Tuning a minibinder against the ADP-ribose pyrophosphatase YjhB

The surface this binder covers is a highly charged helix, together with the strands and loops beside it, where acidic and basic side chains surround a small nonpolar patch. It belongs to YjhB, a NUDIX-family ADP-ribose pyrophosphatase from Actinomycetota. The binder is a helical protein of 93 residues.

Target sequence: MPDTPPDEAGRWIDRGDTELYDCPWLRLVTTDVELPDGTRIDHHVVRLPHPAAGTIMVRDGAVLLLWRHRFITDTWGYELPAGAVDQGESPDDAARREAVEESGWRPRTVERICSFHPANGVLDQVFHIYVSHDAEHIGPPSDVNEAARIEWVPVEQVRHHILSGGITDGLSFGGLSFAFTAGIL

Starting binder: FSLYPYKTPLERKLARAIRAILFLIIIDEAPPDSPKLQQRLRDLRALLSSEEAKSAAREIFKEFYRRYSPFRAEAKDKEVIRAGLRKLVEVLR

Computed backbone of the complex, before any changes:
């Protein structure tokens, strides 16, 4: 089915950034933006150097999840193994690498099921979501600080966690919800 | 493994390249002559244009090699891994 095409009359025009703060992990800028009616505004934007990639490993009716604390929000939740896609690294390589490093499980193959923007009104971040049906255990996780627990969670319990607020990480929430919607889970 | 400790652009490029190669060798047990491994070895060799780059690469290799130790212990084909590691060590010499 054809998608709805862009309407060029509604395009916002990026006229360039002025840097407010810069470090290796993010740039805070104002962007000079021309609105469709010709009005100019300065819009605050966070530019991020790296997409993120995560993997839904499916095995015997269960999904591998990490139980972890996030200090920024002071929350506990279930999350997919995921991390930054480094410069020069493909997203599928990053997804496989992060799965191994954070869980000790190796997805032999991964397939991208979706990509999305977590907050494109303020961030240029991209999340890439992969699925694997052929993960194998190959050792302990190499980064014990990332998660307190590593669990194979039955699919219906994953659904419950999504619905009850047990999964609030954006990559995990969006990726797992997509997987349920698509009939992958 | 985080690239956070690596401060210069060259060190970060080396760290990414070596991590990717070690993943192919140790985790995937890629044959030493596989096209993907050979291409990544060529890419690494192109970064090693000075003794400073080589010295940094050797230190990075030692760190990541140590971090992959549990996976080497559980490897299915240790001879393939050893053959791949010999190729990497030759590039780093």
């Amino acid at each position: 089915m054809p998608d709805t095409p862009p309407d060029e009359a509604g395009r916002w025009i990026d006229r360039g950034d002025t840097e407010l703060y810069d470090c290796p992990w993010l740039r805070l800028v104002t962007t000079d933006v021309e609105l469709p009616d010709g009005t100019r505004i300065d819009h605050h934007v966070v530019r991020l150097p790296h997409p993120a990639a995560g993997t839904i490993m499916v095995r015997d009716g269960a999904v591998l999840l990490l139980w972890r604390h996030r200090f920024i929000t002071d929350t506990w939740g279930y999350e997919l193994p995921a991390g930054a896609v480094d410069q020069g690294e493909s997203p599928d390589d990053a997804a496989r690498r992060e799965a191994v490093e954070e869980s000790g499980w190796r997805p032999r193959t991964v397939e991208r099921i979706c990509s999305f923007h977590p907050a494109n009104g303020v961030l240029d971040q991209v999340f890439h979501i992969y699925v694997s049906h052929d993960a194998e255990h190959i050792g302990p996780p190499s980064d014990v600080n990332e998660a307190a627990r590593i669990e194979w969670v039955p699919v219906e319990q994953v659904r419950h966690h999504i619905l009850s607020g047990g999964i609030t990480d954006g990559l995990s929430f969006g990726g797992l919800s997509f997987a349920f919607t698509a009939g992958i889970l | 493994f985080s690239l956070y400790p690596y401060k210069t652009p060259l060190e970060r490029k080396l760290a990414r390249a070596i991590r990717a190669i070690l993943f192919l060798i140790i985790i995937d047990e890629a044959p030493p002559d596989s096209p993907k491994l050979q291409q990544r070895l060529r890419d690494l060799r192109a970064l090693l244009s000075s003794e400073e780059a080589k010295s940094a690469a050797r230190e990075i290799f030692k760190e990541f090699y140590r971090r992959y130790s549990p996976f080497r212990a559980e490897a299915k084909d240790k001879e393939v891994i050893r053959a791949g590691l010999r190729k990497l060590v030759e590039v780093l010499r």

Nothing here is measured in a lab: every structure and every outcome is computed. Each candidate is made from the best design so far, the incumbent, and compared with it. A mutation carries forward only if its candidate becomes the incumbent.

True or false: phenylalanine in place of the binder's Pro70 strengthens binding. Prediction: false; binding gets much weaker. Pro70, in helix 3, rests against the target's Pro140, and with phenylalanine the binder cannot be placed reliably. The larger ring may not fit beside this target loop.

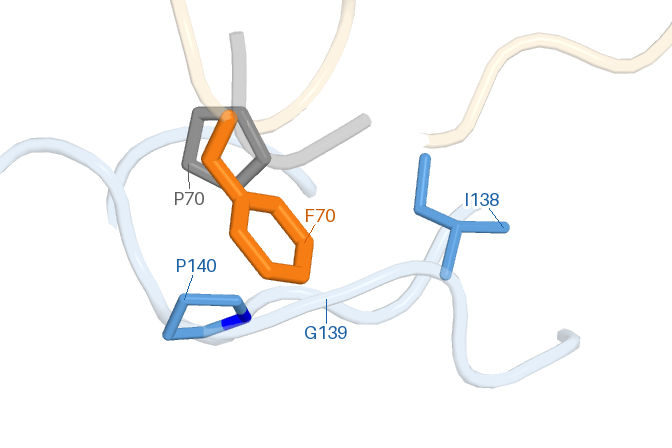
Phenylalanine (new side chain, orange) in place of Pro70 (old side chain, gray), with target Ile138, Gly139 and Pro140 in blue. Each close-up shows one of several predicted models, with close polar atoms joined by dashes; the description keeps to bonds found in a majority of the models.

What happens to binding with alanine in place of the binder's Phe71? Prediction: it becomes weaker. From helix 3, Phe71 covers the target's Val100, Ile138, Gly139 and Ser142. The alanine candidate has no dependable bound arrangement, probably because a methyl group leaves most of that patch uncovered.

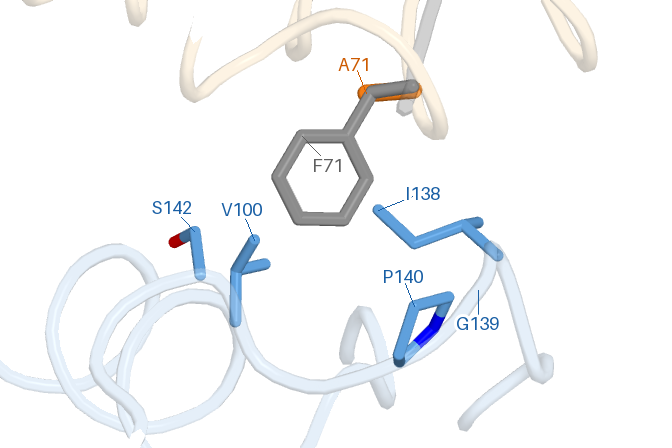
Alanine in place of Phe71, near target Val100, Ile138, Gly139 and Ser142.

Is tyrosine in place of the binder's Asp28 an improvement over the incumbent? Prediction: no, a long step backward. Asp28, in helix 1, forms salt bridges with the target's Arg96 and Arg106. Tyrosine removes the charge and adds bulk, either of which could explain why the binder's position becomes uncertain.

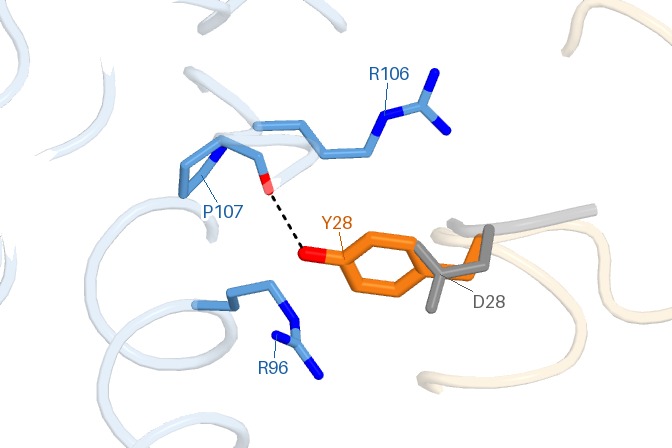
Tyrosine in place of Asp28, near target Arg96, Arg106 and Pro107.

Glutamate in place of the binder's Asp28: keep or toss? Prediction: toss; binding worsens sharply. Glutamate offers the target's Arg96 and Arg106 the same negative charge, yet no convincing complex emerges. Its side chain is a carbon longer, which suggests that reach matters as well as charge.

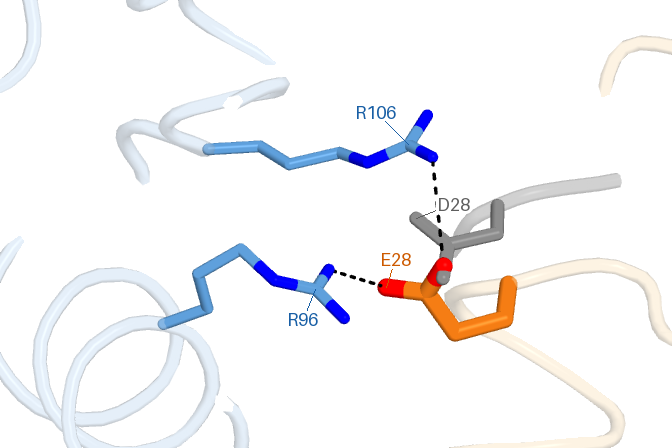
Glutamate in place of Asp28, near target Arg96 and Arg106.

Up, down or flat: where does binding go with glycine in place of the binder's Asp28? Prediction: far down. Glycine has no side chain to pair with the target's arginines and may also loosen helix 1. The binder again lacks a reliable placement, and the starting design remains the incumbent.

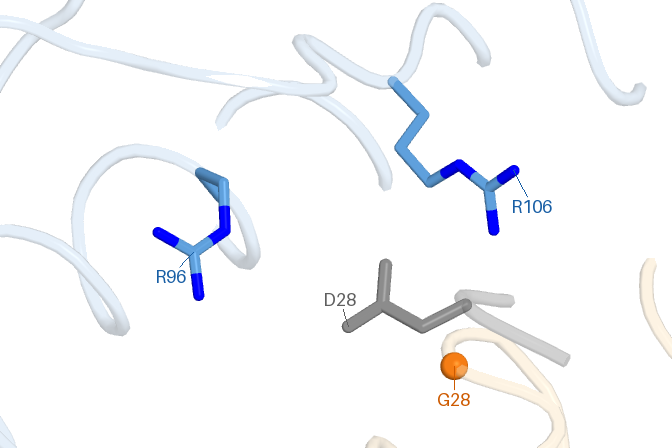
Glycine in place of Asp28, near target Arg96 and Arg106.

Is binding worse or better with lysine in place of the binder's Arg16? Prediction: worse. Arg16, in helix 1, lies against the target's Asp86 and Gln87 and hydrogen-bonds to the Gln87 backbone. Lysine retains only the Asp86 contact, and the binder's Arg19 loses its salt bridge to the target's Glu89. Arginine's broad, hydrogen-bonding tip appears to suit this loop in a way that positive charge alone does not.

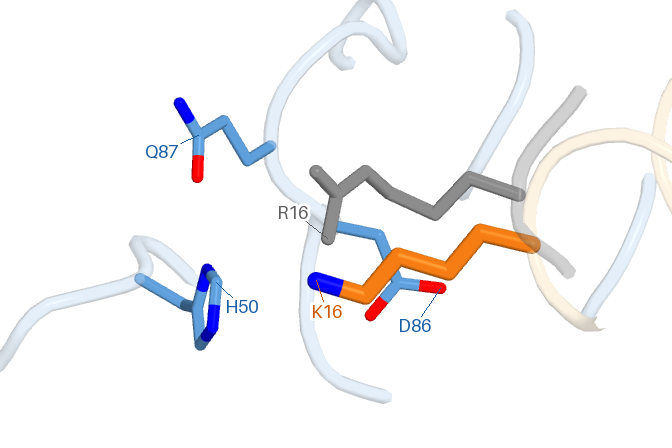
Lysine in place of Arg16, near target His50, Asp86 and Gln87.

True or false: glutamate in place of the binder's Arg19 strengthens binding. Prediction: false; binding gets far weaker. Arg19, also in helix 1, forms salt bridges with the target's Asp86 and Glu89 while lying against the like-charged Arg97. The candidate yields no trustworthy complex. Repulsion from the target's acids likely outweighs any attraction glutamate gains toward Arg97.

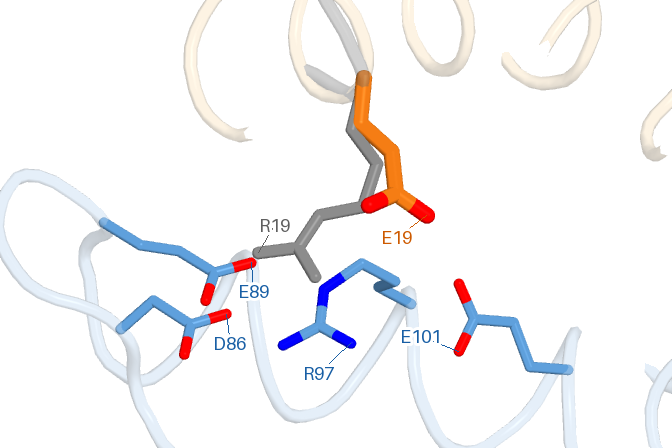
Glutamate in place of Arg19, overlaid on the earlier design's pose, with target Asp86, Glu89, Arg97 and Glu101.

What does histidine in place of the binder's Phe1 do to binding? Prediction: binding becomes stronger. In the binder's opening loop, Phe1 touches the target's Glu101 and Ser142, and its backbone hydrogen-bonds to Glu101. Histidine sits against the target's Asp143 instead, while the binder's Tyr68 gains a hydrogen bond to Glu101. The benefit may come from this exchange of partners as much as from histidine itself. The His1 candidate becomes the incumbent.

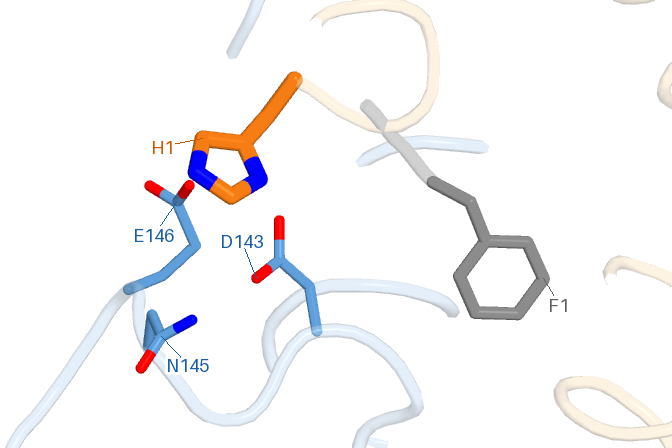
Histidine in place of Phe1, with the old binder overlaid on the new pose, near target Asp143, Asn145 and Glu146.

Does leucine in place of the binder's Ile27 improve on the incumbent? Prediction: no, it is a large step backward. Ile27, in helix 1, nestles among the target's Val100, Arg106 and Ile138. With leucine, the bound arrangement is uncertain. These side chains match in size but branch at different carbons, so the site seems sensitive to shape.

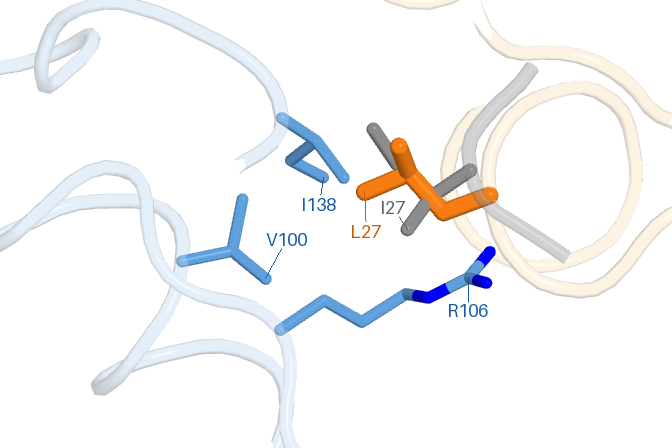
Leucine in place of Ile27, near target Val100, Arg106 and Ile138.

Asparagine in place of the binder's Ile27: keep or toss? Prediction: toss; binding worsens greatly. No clear placement is found. A polar amide is presumably a poor substitute for isoleucine against the target's Val100 and Ile138, whose side chains offer it no hydrogen bonds.

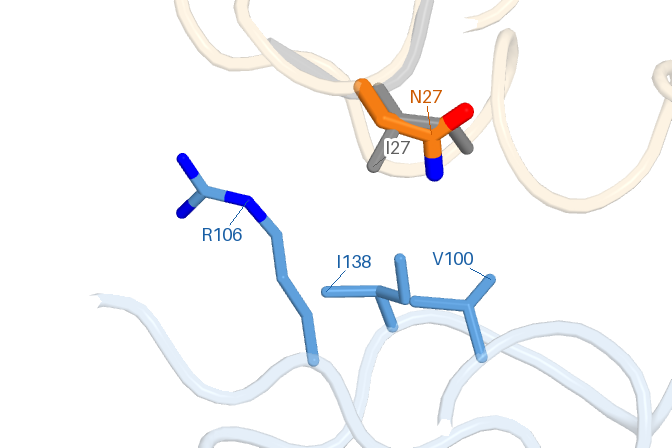
Asparagine in place of Ile27, overlaid on the earlier design's pose, with target Val100, Arg106 and Ile138.

Up, down or flat: where does binding go with glutamate in place of the binder's Asp28, now that His1 is present? Prediction: down. This time the complex holds together, and glutamate keeps the salt bridges to the target's Arg96 and Arg106. The contacts do not explain the loss, though the longer side chain may pair less comfortably.

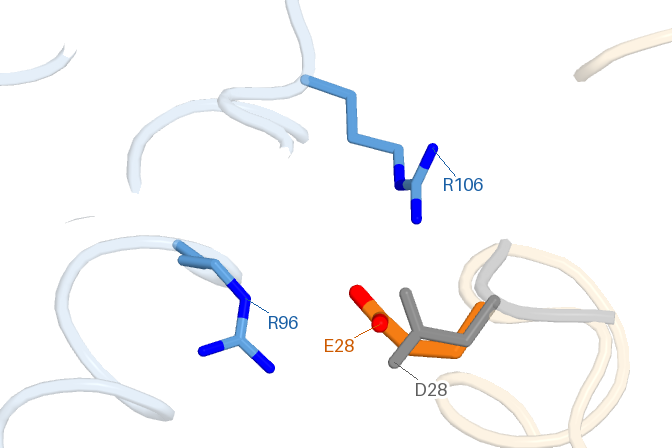
Glutamate in place of Asp28 in the His1 binder, near target Arg96 and Arg106.

Is binding worse or better with methionine in place of the binder's His1? Prediction: much worse. Histidine lies against the target's Asp143, whereas methionine leaves the binder's position unresolved. Since phenylalanine also trails histidine, a polar residue may suit this acidic neighborhood better than a nonpolar one.

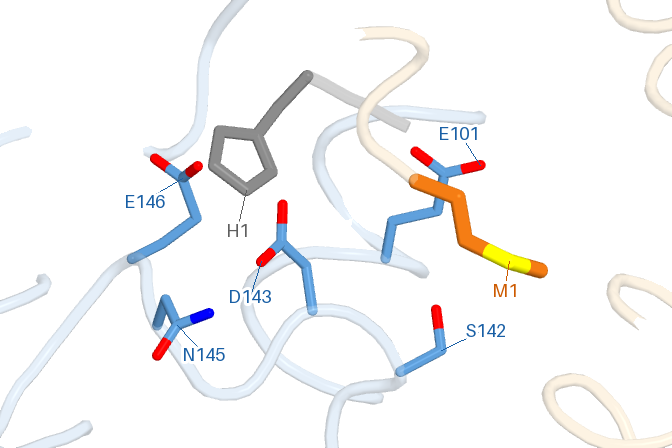
Methionine in place of His1, overlaid on the earlier design's pose, with target Glu101, Ser142, Asp143 and Glu146.

True or false: alanine in place of the binder's Phe71 strengthens binding when His1 is present. Prediction: false; binding gets much weaker. Removing the ring from the target's Val100 and Ile138 once more leaves no credible complex. His1 apparently cannot make up for a bare nonpolar patch.

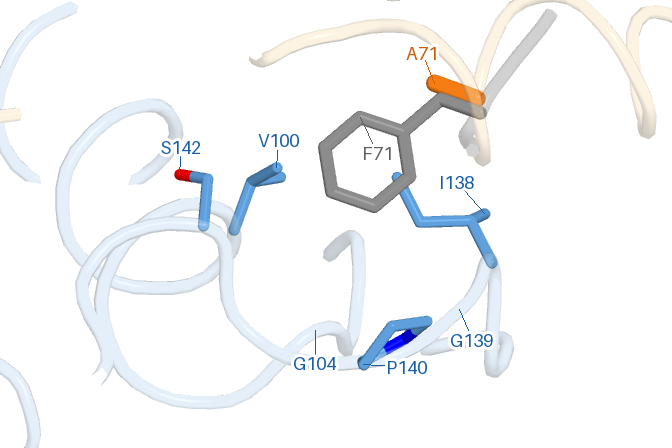
Alanine in place of Phe71 in the His1 binder, near target Val100, Gly104, Ile138 and Ser142.

What follows from phenylalanine in place of the binder's Arg12? Prediction: binding becomes far weaker. Arg12, in helix 1, touches the target's Pro24, and phenylalanine touches both Pro24 and Trp25. The binder's Arg16 also gains a salt bridge to the target's Asp86, and the binder's Tyr68 meets the target's Ser142. These gains leave the decline unexplained, and show that added contacts need not make a better design.

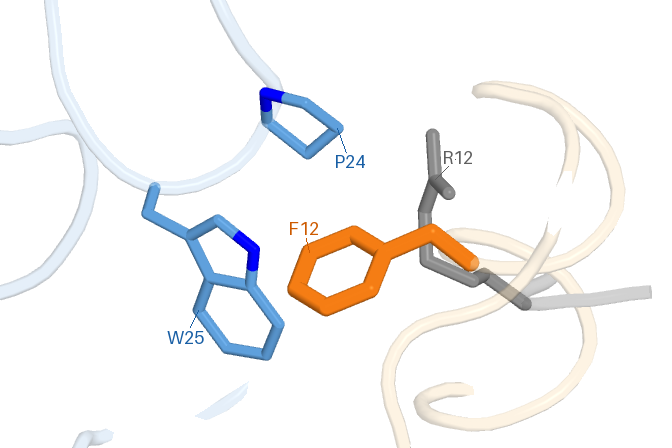
Phenylalanine in place of Arg12, near target Pro24 and Trp25.

Is isoleucine in place of the binder's Phe71 an improvement over the incumbent? Prediction: yes, an improvement. Isoleucine still covers the target's Val100, Ile138 and Ser142, and its backbone hydrogen-bonds to that of Gly139. The binder's Arg72 now reaches the target's Ile138, although it also nears the like-charged Arg106, and the binder's Pro70 eases away from the target's Pro140. A compact, branched side chain may let helix 3 settle differently while supplying the bulk that alanine lacks. The incumbent now carries His1 and Ile71.

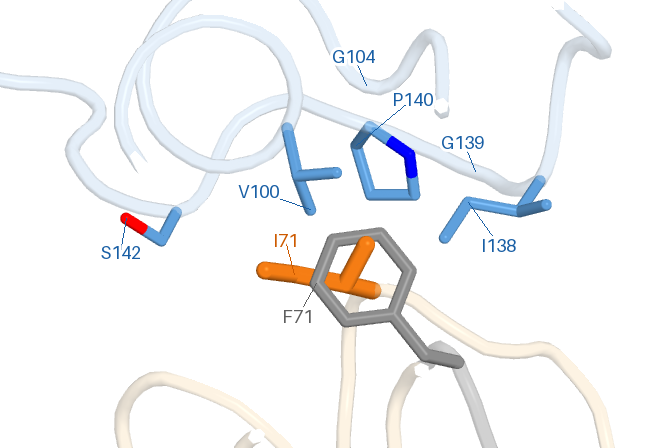
Isoleucine in place of Phe71, near target Val100, Ile138, Gly139 and Ser142.

Lysine in place of the binder's Arg67: keep or toss? Prediction: either; binding is about the same. Both side chains only graze the target's Ser142 from helix 3, so there is probably little to gain or lose. The incumbent keeps Arg67.

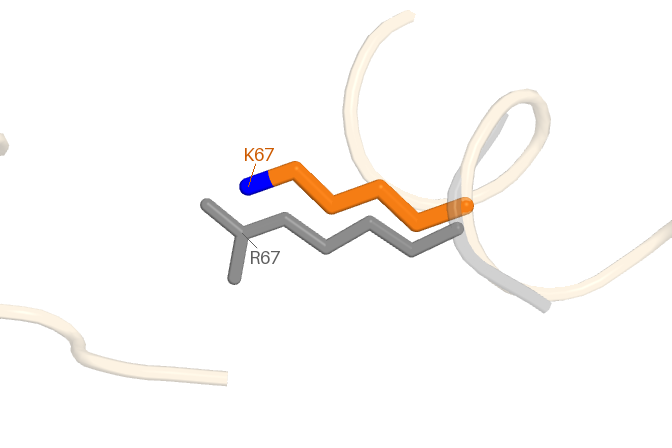
Lysine in place of Arg67, with no target residue close enough to draw.

Up, down or flat: where does binding go with alanine in place of the binder's Pro70? Prediction: up. Proline now only brushes the target's Pro140, as does alanine, so the contacts do not account for the gain. Alanine may relax the helix 3 backbone without the bulk that phenylalanine brings. This candidate becomes the incumbent.

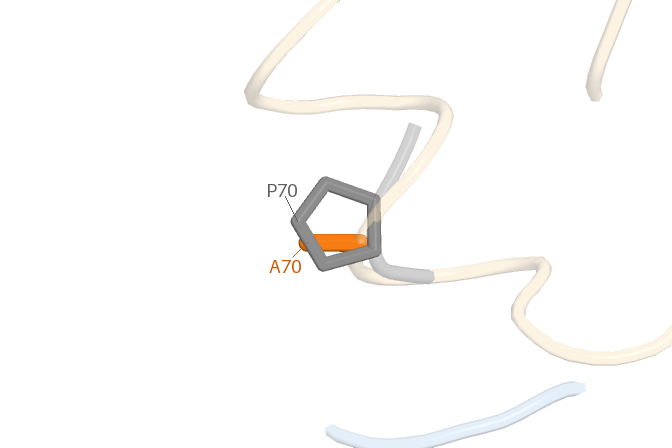
Alanine in place of Pro70, with no target residue close enough to draw.

The best design overall carries histidine in place of Phe1, alanine in place of Pro70 and isoleucine in place of Phe71. It is predicted to bind far better than the starting design, and its interface is modelled with confidence.

Final binder: HSLYPYKTPLERKLARAIRAILFLIIIDEAPPDSPKLQQRLRDLRALLSSEEAKSAAREIFKEFYRRYSAIRAEAKDKEVIRAGLRKLVEVLR

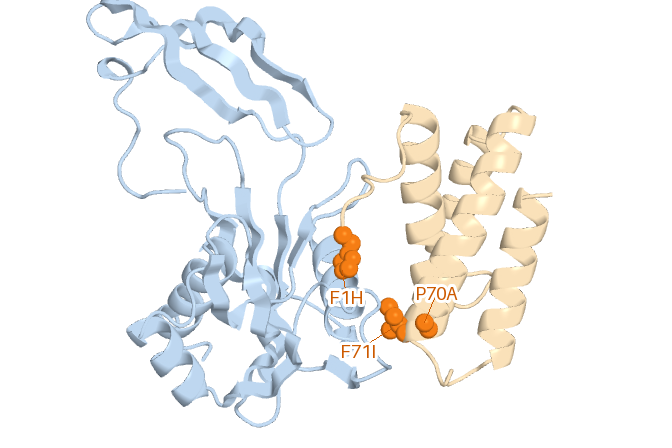
The whole final complex, with the target pale blue, the binder pale orange and the side chains that differ from the start as orange spheres.

The predictions favor a binder that covers the target's Val100 and Ile138 with well-fitted nonpolar side chains. Isoleucine is the best residue tried at both binder positions 27 and 71. Around that patch, they favor closely matched polar partners: a short acid at 28 for the target's Arg96 and Arg106, arginine at 19 for its Asp86 and Glu89, and arginine at 16 for its Gln87 backbone. The binder's Phe23 also lies against the target helix, its Lys36 and Arg40 pair with the target's Asp93, and its Lys76 with the target's Glu136, though no mutation tests these.

At the edges, the predictions favor histidine at binder position 1 and alanine at 70, although neither makes a substantial contact in the final model. They argue against reversing the charge at 19, neutralizing or lengthening the acid at 28, making 27 polar, shrinking 71 to alanine, and placing phenylalanine at 12 or 70 or methionine at 1. Even mild-looking mutations, such as leucine at 27 or lysine at 16, are expected to weaken binding, so shape and reach deserve as much attention as charge.